# Fitting a minibinder to a BD-FAE-like domain

How does a small protein hold a surface that offers both polar backbone and greasy side chains? The backbone needs hydrogen-bond partners, while the side chains need shelter from water. Our target, a BD-FAE-like domain-containing protein from Actinomycetes, poses both problems.

Target sequence: MLGQGAAGIDDCVSDVRRAVVHVRRLAALRGLEKQCLASGGSSAGAHLALLAAMTDPGVAAVVALNPAGLDLLAFPPEVRRSIEQRAGIAAGRAIDYSLIEFVRPGSPPMLIQHGTADEVEPIDHVRRFRDAMVLAGNECTLLEYDHAEHAFHYPGNGRHFDDVIDATVRFLLDRIAAT

Starting binder: MSEEEEKELLKEFAKDVAKELAKIFNKKVSEIKIKIIGEDKGRALIIAKDKNGNVLGLVLLLPSVIFIISFDDENEMSEEEAEEFAEELLEGLE

Modelled complex:
């Protein structure tokens, strides 16, 4: 959804935020407001899920699978420009979409799962994001998968798929069932 | 509320969510599939796809959690893979 078609990244961000708000409203109208809403995603979708969690109090937990765009300014300029072009980010505006710049107290619990060999989003970007989140007082757990590459969590990758599922389930159950 | 009434409430909620997602993502989403899973428990999986059949997102509806999962930008997870991913999550959750 990020940067596809005539819509730019701002439209994708707006759409995900509206989805969270409207789903919560529908739940309340149906008497289901006691359910926790969690967001999640993969790659660019994880970027959107994290942003929604960091900016909307209606998100109770977030699970990010190999997220993109955590620290866009840390990329070499030519790589950053390529990302900007694919995402529809105007030149010089990468900082407005760099999630590390949104770190503040009060984010919901966050699980990030990432391969140490991921060449799309280097593990060092993810470690810096996790460290910044923790320094701000947030719960942010990073699970690293040694030598795993981007898209390591797909079901066709039997080596990691079960572990990714187990970690996600345990994370959510611990936060939903903590009563 | 009876067990039957709770199952119907979740089914109607899943339809409402699917309609709203179609409106919100109308530029990208071309098809939404709803699967009712475990009819005795009223669990639902909503799958949103683009015009090429790529899975853009999933919504898992469970008694204790609503889990919105976004797959975006060059995600090549097939519908079958996305269903397996979602079903394993649903099995592990309430």
């Amino acid at each position: 959804m990020l940067g596809q078609g005539a819509a730019g990244i701002d439209d994708c961000v707006s759409d995900v935020r509206r989805a969270v708000v409207h789903v919560r409203r529908l739940a309340a109208l149906r008497g289901l407001e006691k359910q926790c809403l969690a967001s999640g995603g993969s790659s660019a979708g994880a970027h959107l899920a994290l942003l929604a969690a960091m900016t909307d109090p209606g998100v109770a937990a977030v699970v990010a699978l190999n997220p993109a765009g955590l620290d866009l300014l840390a990329f070499p300029p030519e790589v950053r420009r390529s990302i900007e072009q694919r995402a529809g980010i105007a030149a010089g505006r990468a900082i407005d979409y760099s999630l590390i710049e949104f770190v503040r107290p009060g984010s919901p619990p966050m699980l990030i799962q990432h391969g140490t060999a991921d060449e799309v989003e280097p593990i060092d970007h993810v470690r810096r994001f996790r460290d910044a989140m923790v320094l701000a007082g947030n719960e942010c757990t990073l699970l690293e998968y040694d030598h795993a590459e981007h898209a390591f969590h797909y079901p066709g990758n039997g080596r990691h798929f079960d572990d990714v599922i187990d970690a996600t389930v345990r994370f959510l159950l611990d936060r939903i069932a903590a009563t | 509320m009876s067990e039957e009434e709770e199952k119907e409430l979740l089914k109607e909620f899943a339809k409402d969510v699917a309609k709203e997602l179609a409106k919100i993502f109308n530029k990208k989403v071309s098809e939404i599939k709803i699967k009712i899973i475990g009819e005795d428990k009223g669990r639902a999986l909503i799958i949103a796809k683009d015009k090429n059949g790529n899975v853009l997102g999933l919504v898992l509806l469970l008694p204790s959690v609503i889990f919105i999962i976004s797959f975006d930008d060059e995600n090549e997870m097939s519908e079958e893979e996305a269903e397996e991913f979602a079903e394993e999550l649903l099995e592990g959750l309430e």

The binder lays one strand alongside a target strand, with a helix on either side. All structures and binding outcomes here are computed, not measured. Each step edits the parent sequence, the best design so far, and only improvements carry forward. Edited residues are always the binder's.

## Step 1

With methionine in place of Phe13, threonine in place of Val17 and glycine in place of Leu89, predicted binding drops sharply. Phe13 ordinarily rests on target Leu26 and Leu32, and Leu89 on target Ile165. No reliable pose emerges, so we can only suspect weakened packing from both helices.

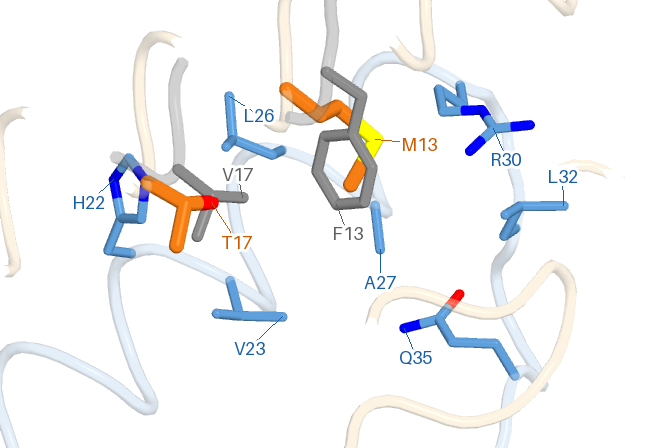
Methionine 13 and threonine 17 near target Val23, Leu26 and Leu32, with old side chains gray, new ones orange and target residues blue. Only one of the repeated predictions is pictured each time, with dashes for its possible hydrogen bonds; the text counts only contacts that most of the models share.

## Step 2

Following serine in place of Asp16, lysine in place of Glu81 and isoleucine in place of Phe85, predicted binding is greatly reduced. Serine forfeits the salt bridge to target Arg30, and isoleucine loses the ring's contacts with target Leu65 and Ile165. Either could matter.

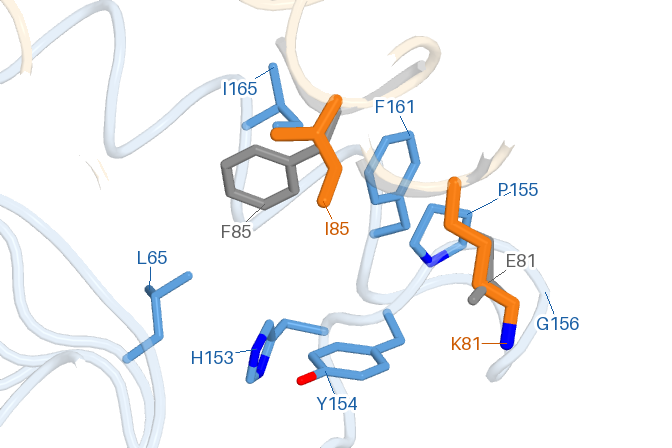
Isoleucine 85 and lysine 81 near target Pro155, Phe161 and Ile165.

## Step 3

Against the parent sequence, arginine in place of Lys28, tyrosine in place of Ser64 and arginine in place of Phe85 likely lose heavily on binding. Arg28 gains a salt bridge to target Asp15, but position 64 loses its backbone pairing, and charged Arg85 only grazes the greasy patch phenylalanine covered.

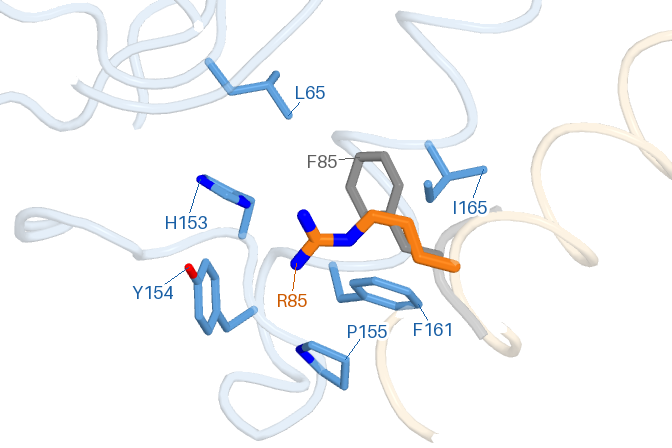
Arginine 85 near target Leu65, Phe161 and Ile165.

## Step 4

With methionine in place of Glu20, tryptophan in place of Asp72 and isoleucine in place of Gly92, predicted binding falls steeply. Methionine cannot replicate Glu20's hydrogen bond to target His22, but without a trustworthy pose the cause stays open.

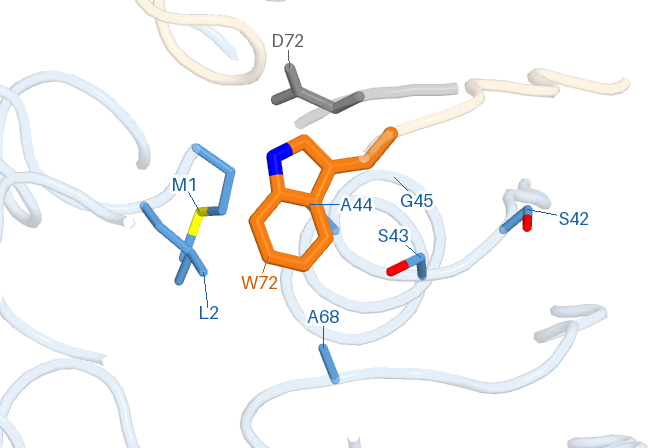
Tryptophan 72 near target Ser43 and Ala44.

## Step 5

Following aspartate in place of Ile66 and tryptophan in place of Glu81, modelled binding is much weaker. Tryptophan adds contacts with target His153 and Phe161. Aspartate keeps the strand pairing but abandons target Val23 and Leu37, and a charge beside those hydrophobic residues is plausibly costly.

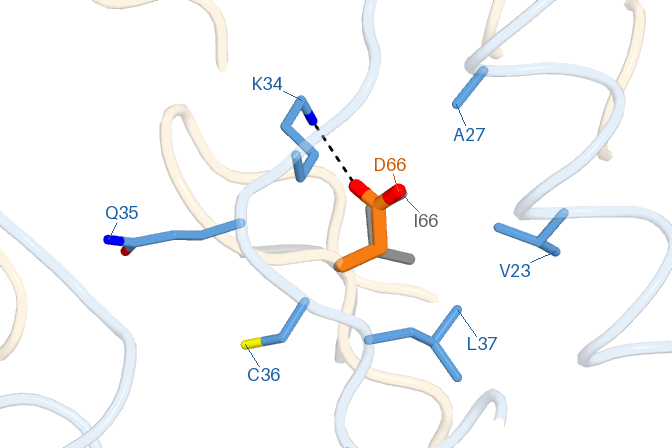
Aspartate 66 near target Val23, Gln35 and Leu37.

## Step 6

Methionine in place of Lys27, valine in place of Phe71 and isoleucine in place of Glu94 likely lose badly on binding. Only Phe71 had a steady contact, with target Ser42, and valine loses it. The first helix also slackens against target Ala19 and His22, which these edits do not readily explain.

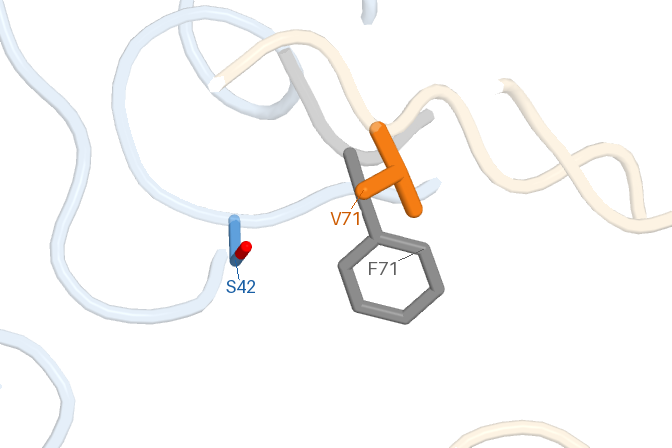
Valine 71 with target Ser42.

## Step 7

With lysine in place of Leu21 and methionine in place of Gly92, predicted binding goes far down. Methionine reaches target Ile165 and Val169, but the binder shifts, losing Leu62's backbone bond to target Gln35. Leu21 hardly touched the target, so perhaps it supports the binder's own fold.

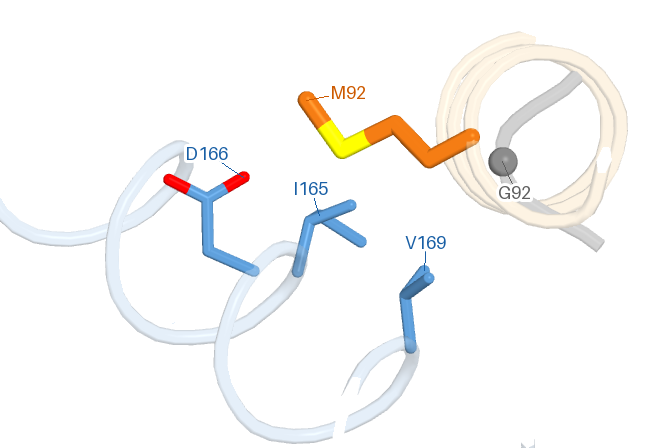
Methionine 92 near target Ile165 and Val169.

## Step 8

Following arginine in place of Leu9, alanine in place of Lys28 and glutamate in place of Asp72, predicted binding is essentially unaltered. Arginine trades packing on target Arg30 for backbone hydrogen bonds, and glutamate still meets target Ala44. Lys28's contacts with the target's amino terminus vanish, suggesting they are dispensable.

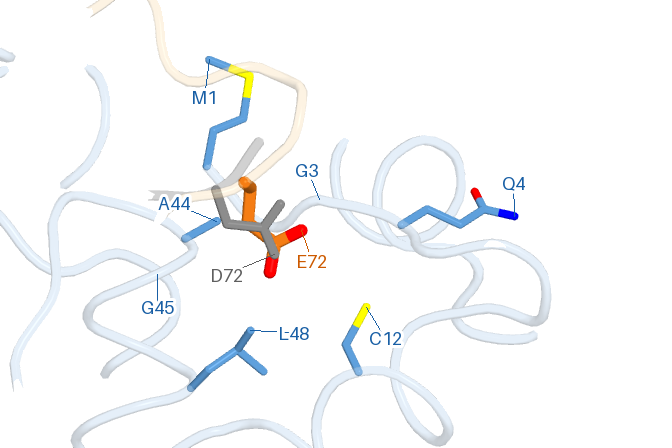
Glutamate 72 near target Ala44 and Gly45.

## Step 9

Against the parent sequence, phenylalanine in place of Ser70, methionine in place of Asn75 and aspartate in place of Glu81 likely tie on binding. The new ring reaches target Val16 and Ala49 with strand pairing intact, and methionine lies against target Tyr154. Extra contact need not bring a gain.

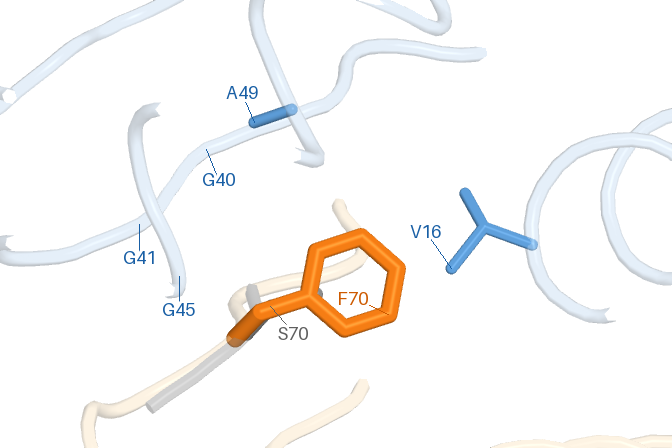
Phenylalanine 70 near target Val16, Gly45 and Ala49.

## Step 10

With isoleucine in place of Leu56, asparagine in place of Phe67 and leucine in place of Glu81, predicted binding plunges. Isoleucine gains a backbone bond to target Met1. However, Phe67 spanned the target's strands and helix, touching Ala38, Val63 and Leu172, and small, polar asparagine leaves that surface largely uncovered.

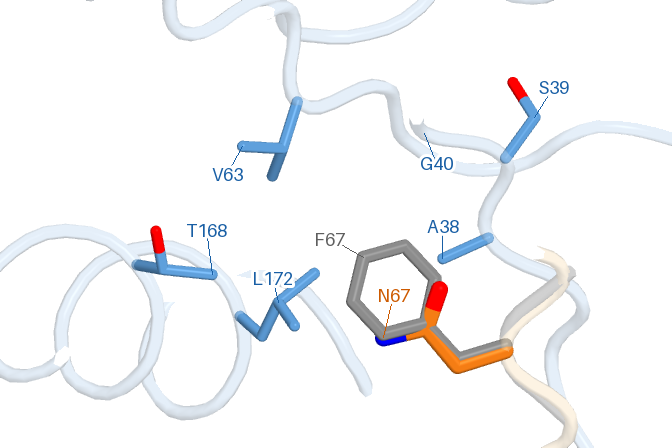
Asparagine 67 near target Ala38, Val63 and Leu172.

## Step 11

Following aspartate in place of Lys28, alanine in place of Phe67 and arginine in place of Asp72, predicted binding is severely reduced. Positions 28 and 72 lose their contacts, and alanine merely brushes target Ala38. Lost hydrophobic bulk at 67 is again a suspect, though not an isolated one.

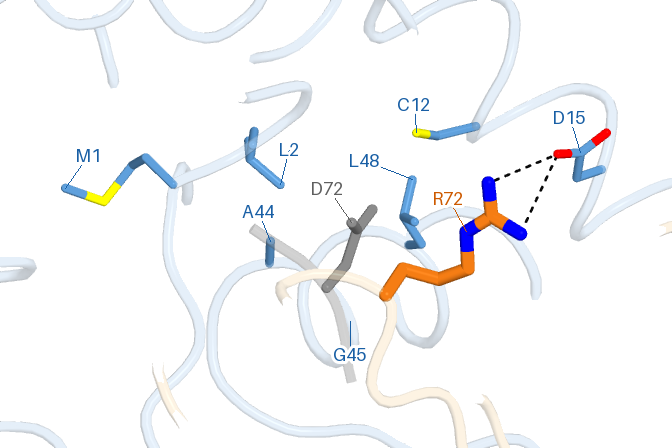
Arginine 72 near target Cys12, Gly45 and Leu48.

## Step 12

Alanine in place of Leu9 and leucine in place of Val65 likely win on binding, and both enter the parent sequence. Alanine withdraws from target Arg30. Valine reached only target Ile176, whereas the longer leucine also meets Cys36 and Leu172. Better filling of this hydrophobic space is a reasonable explanation.

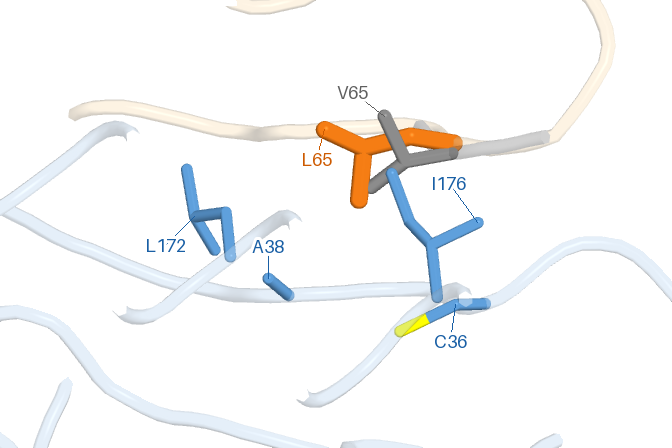
Leucine 65 near target Cys36, Leu172 and Ile176.

## Step 13

With aspartate in place of Glu20, leucine in place of Ile24 and phenylalanine in place of Leu65, predicted binding goes down. The ring adds target Ala38, but the shorter aspartate loses the hydrogen bond to target His22, and Leu24 leaves target Asp15 and Ala19. We cannot simply blame the ring.

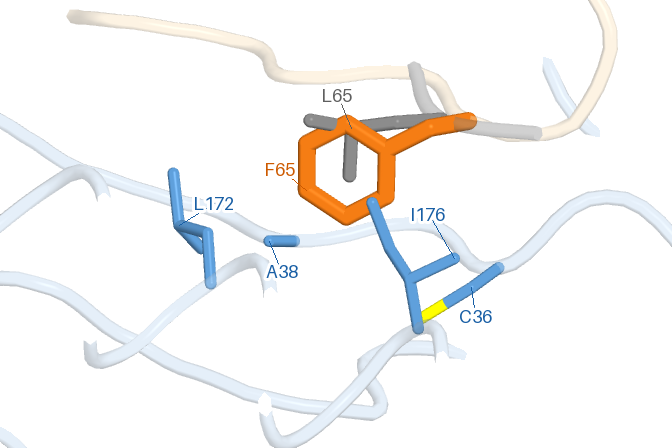
Phenylalanine 65 near target Cys36, Ala38, Leu172 and Ile176.

## Step 14

Following leucine in place of Phe67 and phenylalanine in place of Ile69, modelled binding is about the same. Leucine gives up target Val63 and Leu172, while the new ring covers target Gly40, Gly41, Val63 and Leu65. A gain may be offsetting a loss. Neither edit is kept.

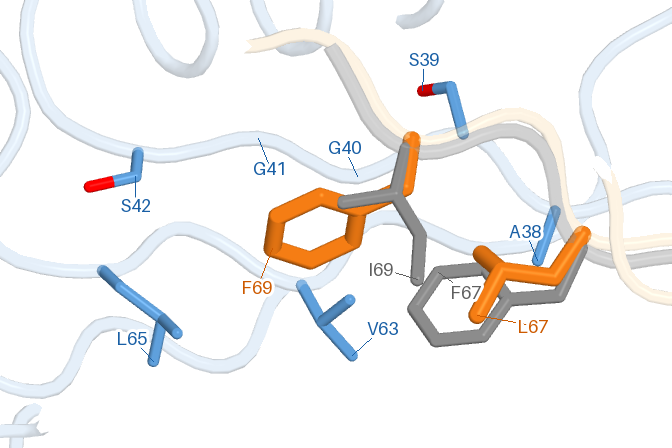
Leucine 67 and phenylalanine 69 near target Gly40, Val63 and Leu65.

## Step 15

Against the parent sequence, methionine in place of Ile24, alanine in place of Ser64 and lysine in place of Leu93 likely lose by a wide margin. Alanine preserves its contacts. Methionine leaves target Arg18 and His22, and charged lysine gives up packing on target Val169, Leu172 and Leu173, so both flanks may suffer.

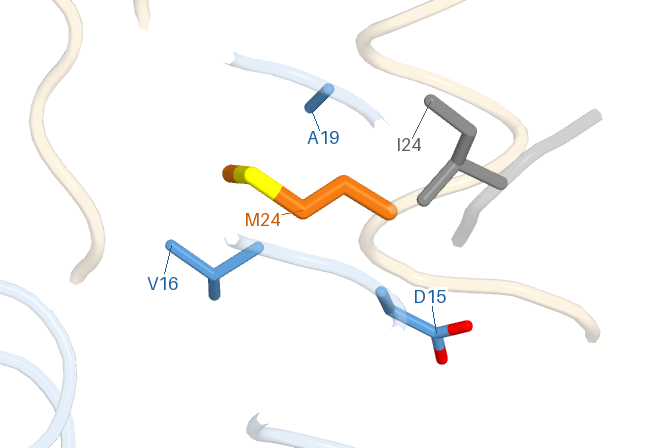
Methionine 24 near target Asp15, Val16 and Ala19, with the old binder overlaid on the new pose.

## Step 16

With isoleucine in place of Leu10, threonine in place of Ile66 and phenylalanine in place of Ile69, predicted binding goes up, and all three carry forward. Threonine, uncharged and branched like isoleucine, keeps target Leu37 and hydrogen-bonds to target Gln35. Phe69 covers target Gly40 through Ser42, now alongside Phe67. Ile10 scarcely touches, while Glu12 gains a salt bridge to target Arg30. No single edit can claim the credit.

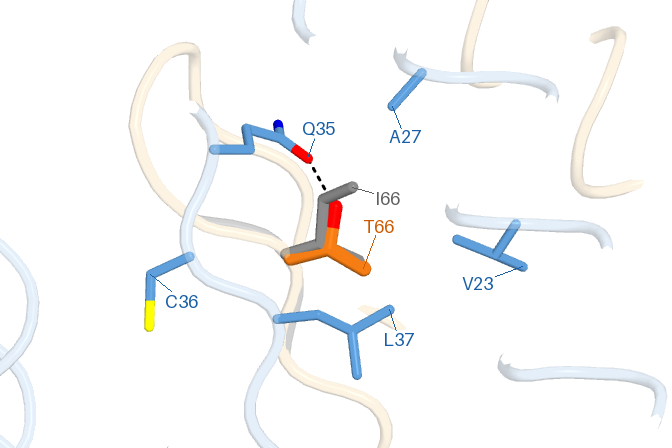
Threonine 66 near target Gln35, Cys36 and Leu37.

## Step 17

Following phenylalanine in place of Glu20 and tyrosine in place of Phe69, predicted binding is reduced. Phe20 swaps target His22 and Leu26 for Ala19, and neighbouring Ile24 and Phe25 lose contacts. Tyrosine retains most of the ring's packing but loses target Ser42. The lost hydrogen bond to His22 may again contribute.

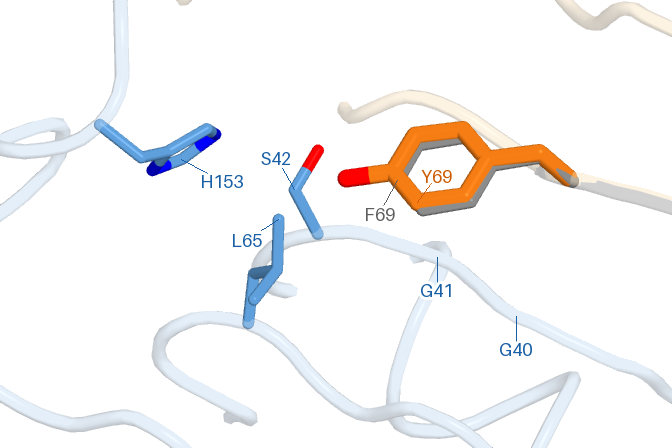
Tyrosine 69 near target Gly40, Gly41 and Leu65.

## What this target wants

The best design comes from step 16 and carries Ala9, Ile10, Leu65, Thr66 and Phe69.

Final binder: MSEEEEKEAIKEFAKDVAKELAKIFNKKVSEIKIKIIGEDKGRALIIAKDKNGNVLGLVLLLPSLTFIFSFDDENEMSEEEAEEFAEELLEGLE

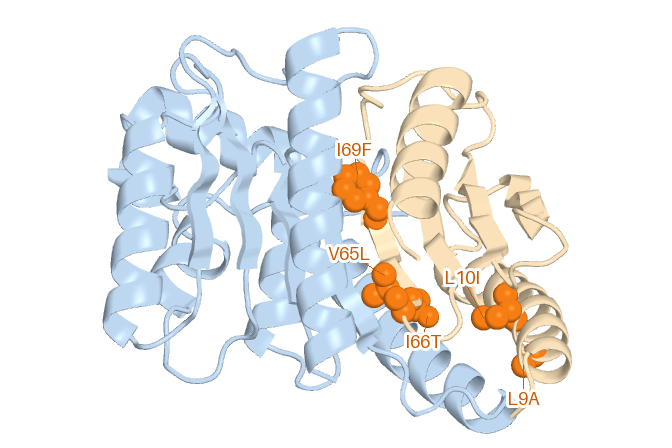
The whole final complex, with the target pale blue, the binder pale orange and side chains changed from the start as orange spheres.

The predictions favor a binder strand whose backbone pairs through positions 64, 66, 68 and 70 with target Cys36, Ala38, Gly40 and Ser42. Between these sit hydrophobic side chains: leucine at 65 and phenylalanines at 67 and 69. Position 66 suits an uncharged, branched residue such as threonine.

On one flank, they favor binder Phe13 and Ile24 for packing, Asp16 facing target Arg30, and Glu20 reaching target His22. On the other, they favor hydrophobic Phe85, Leu89 and Leu93 along the target helix from Phe161 to Leu173.

Because the edits came in groups, each preference remains an inference. The predictions argue against charge at binder positions 66, 85 or 93, very small or polar residues at 67, and adding contacts at the expense of the strand pairing.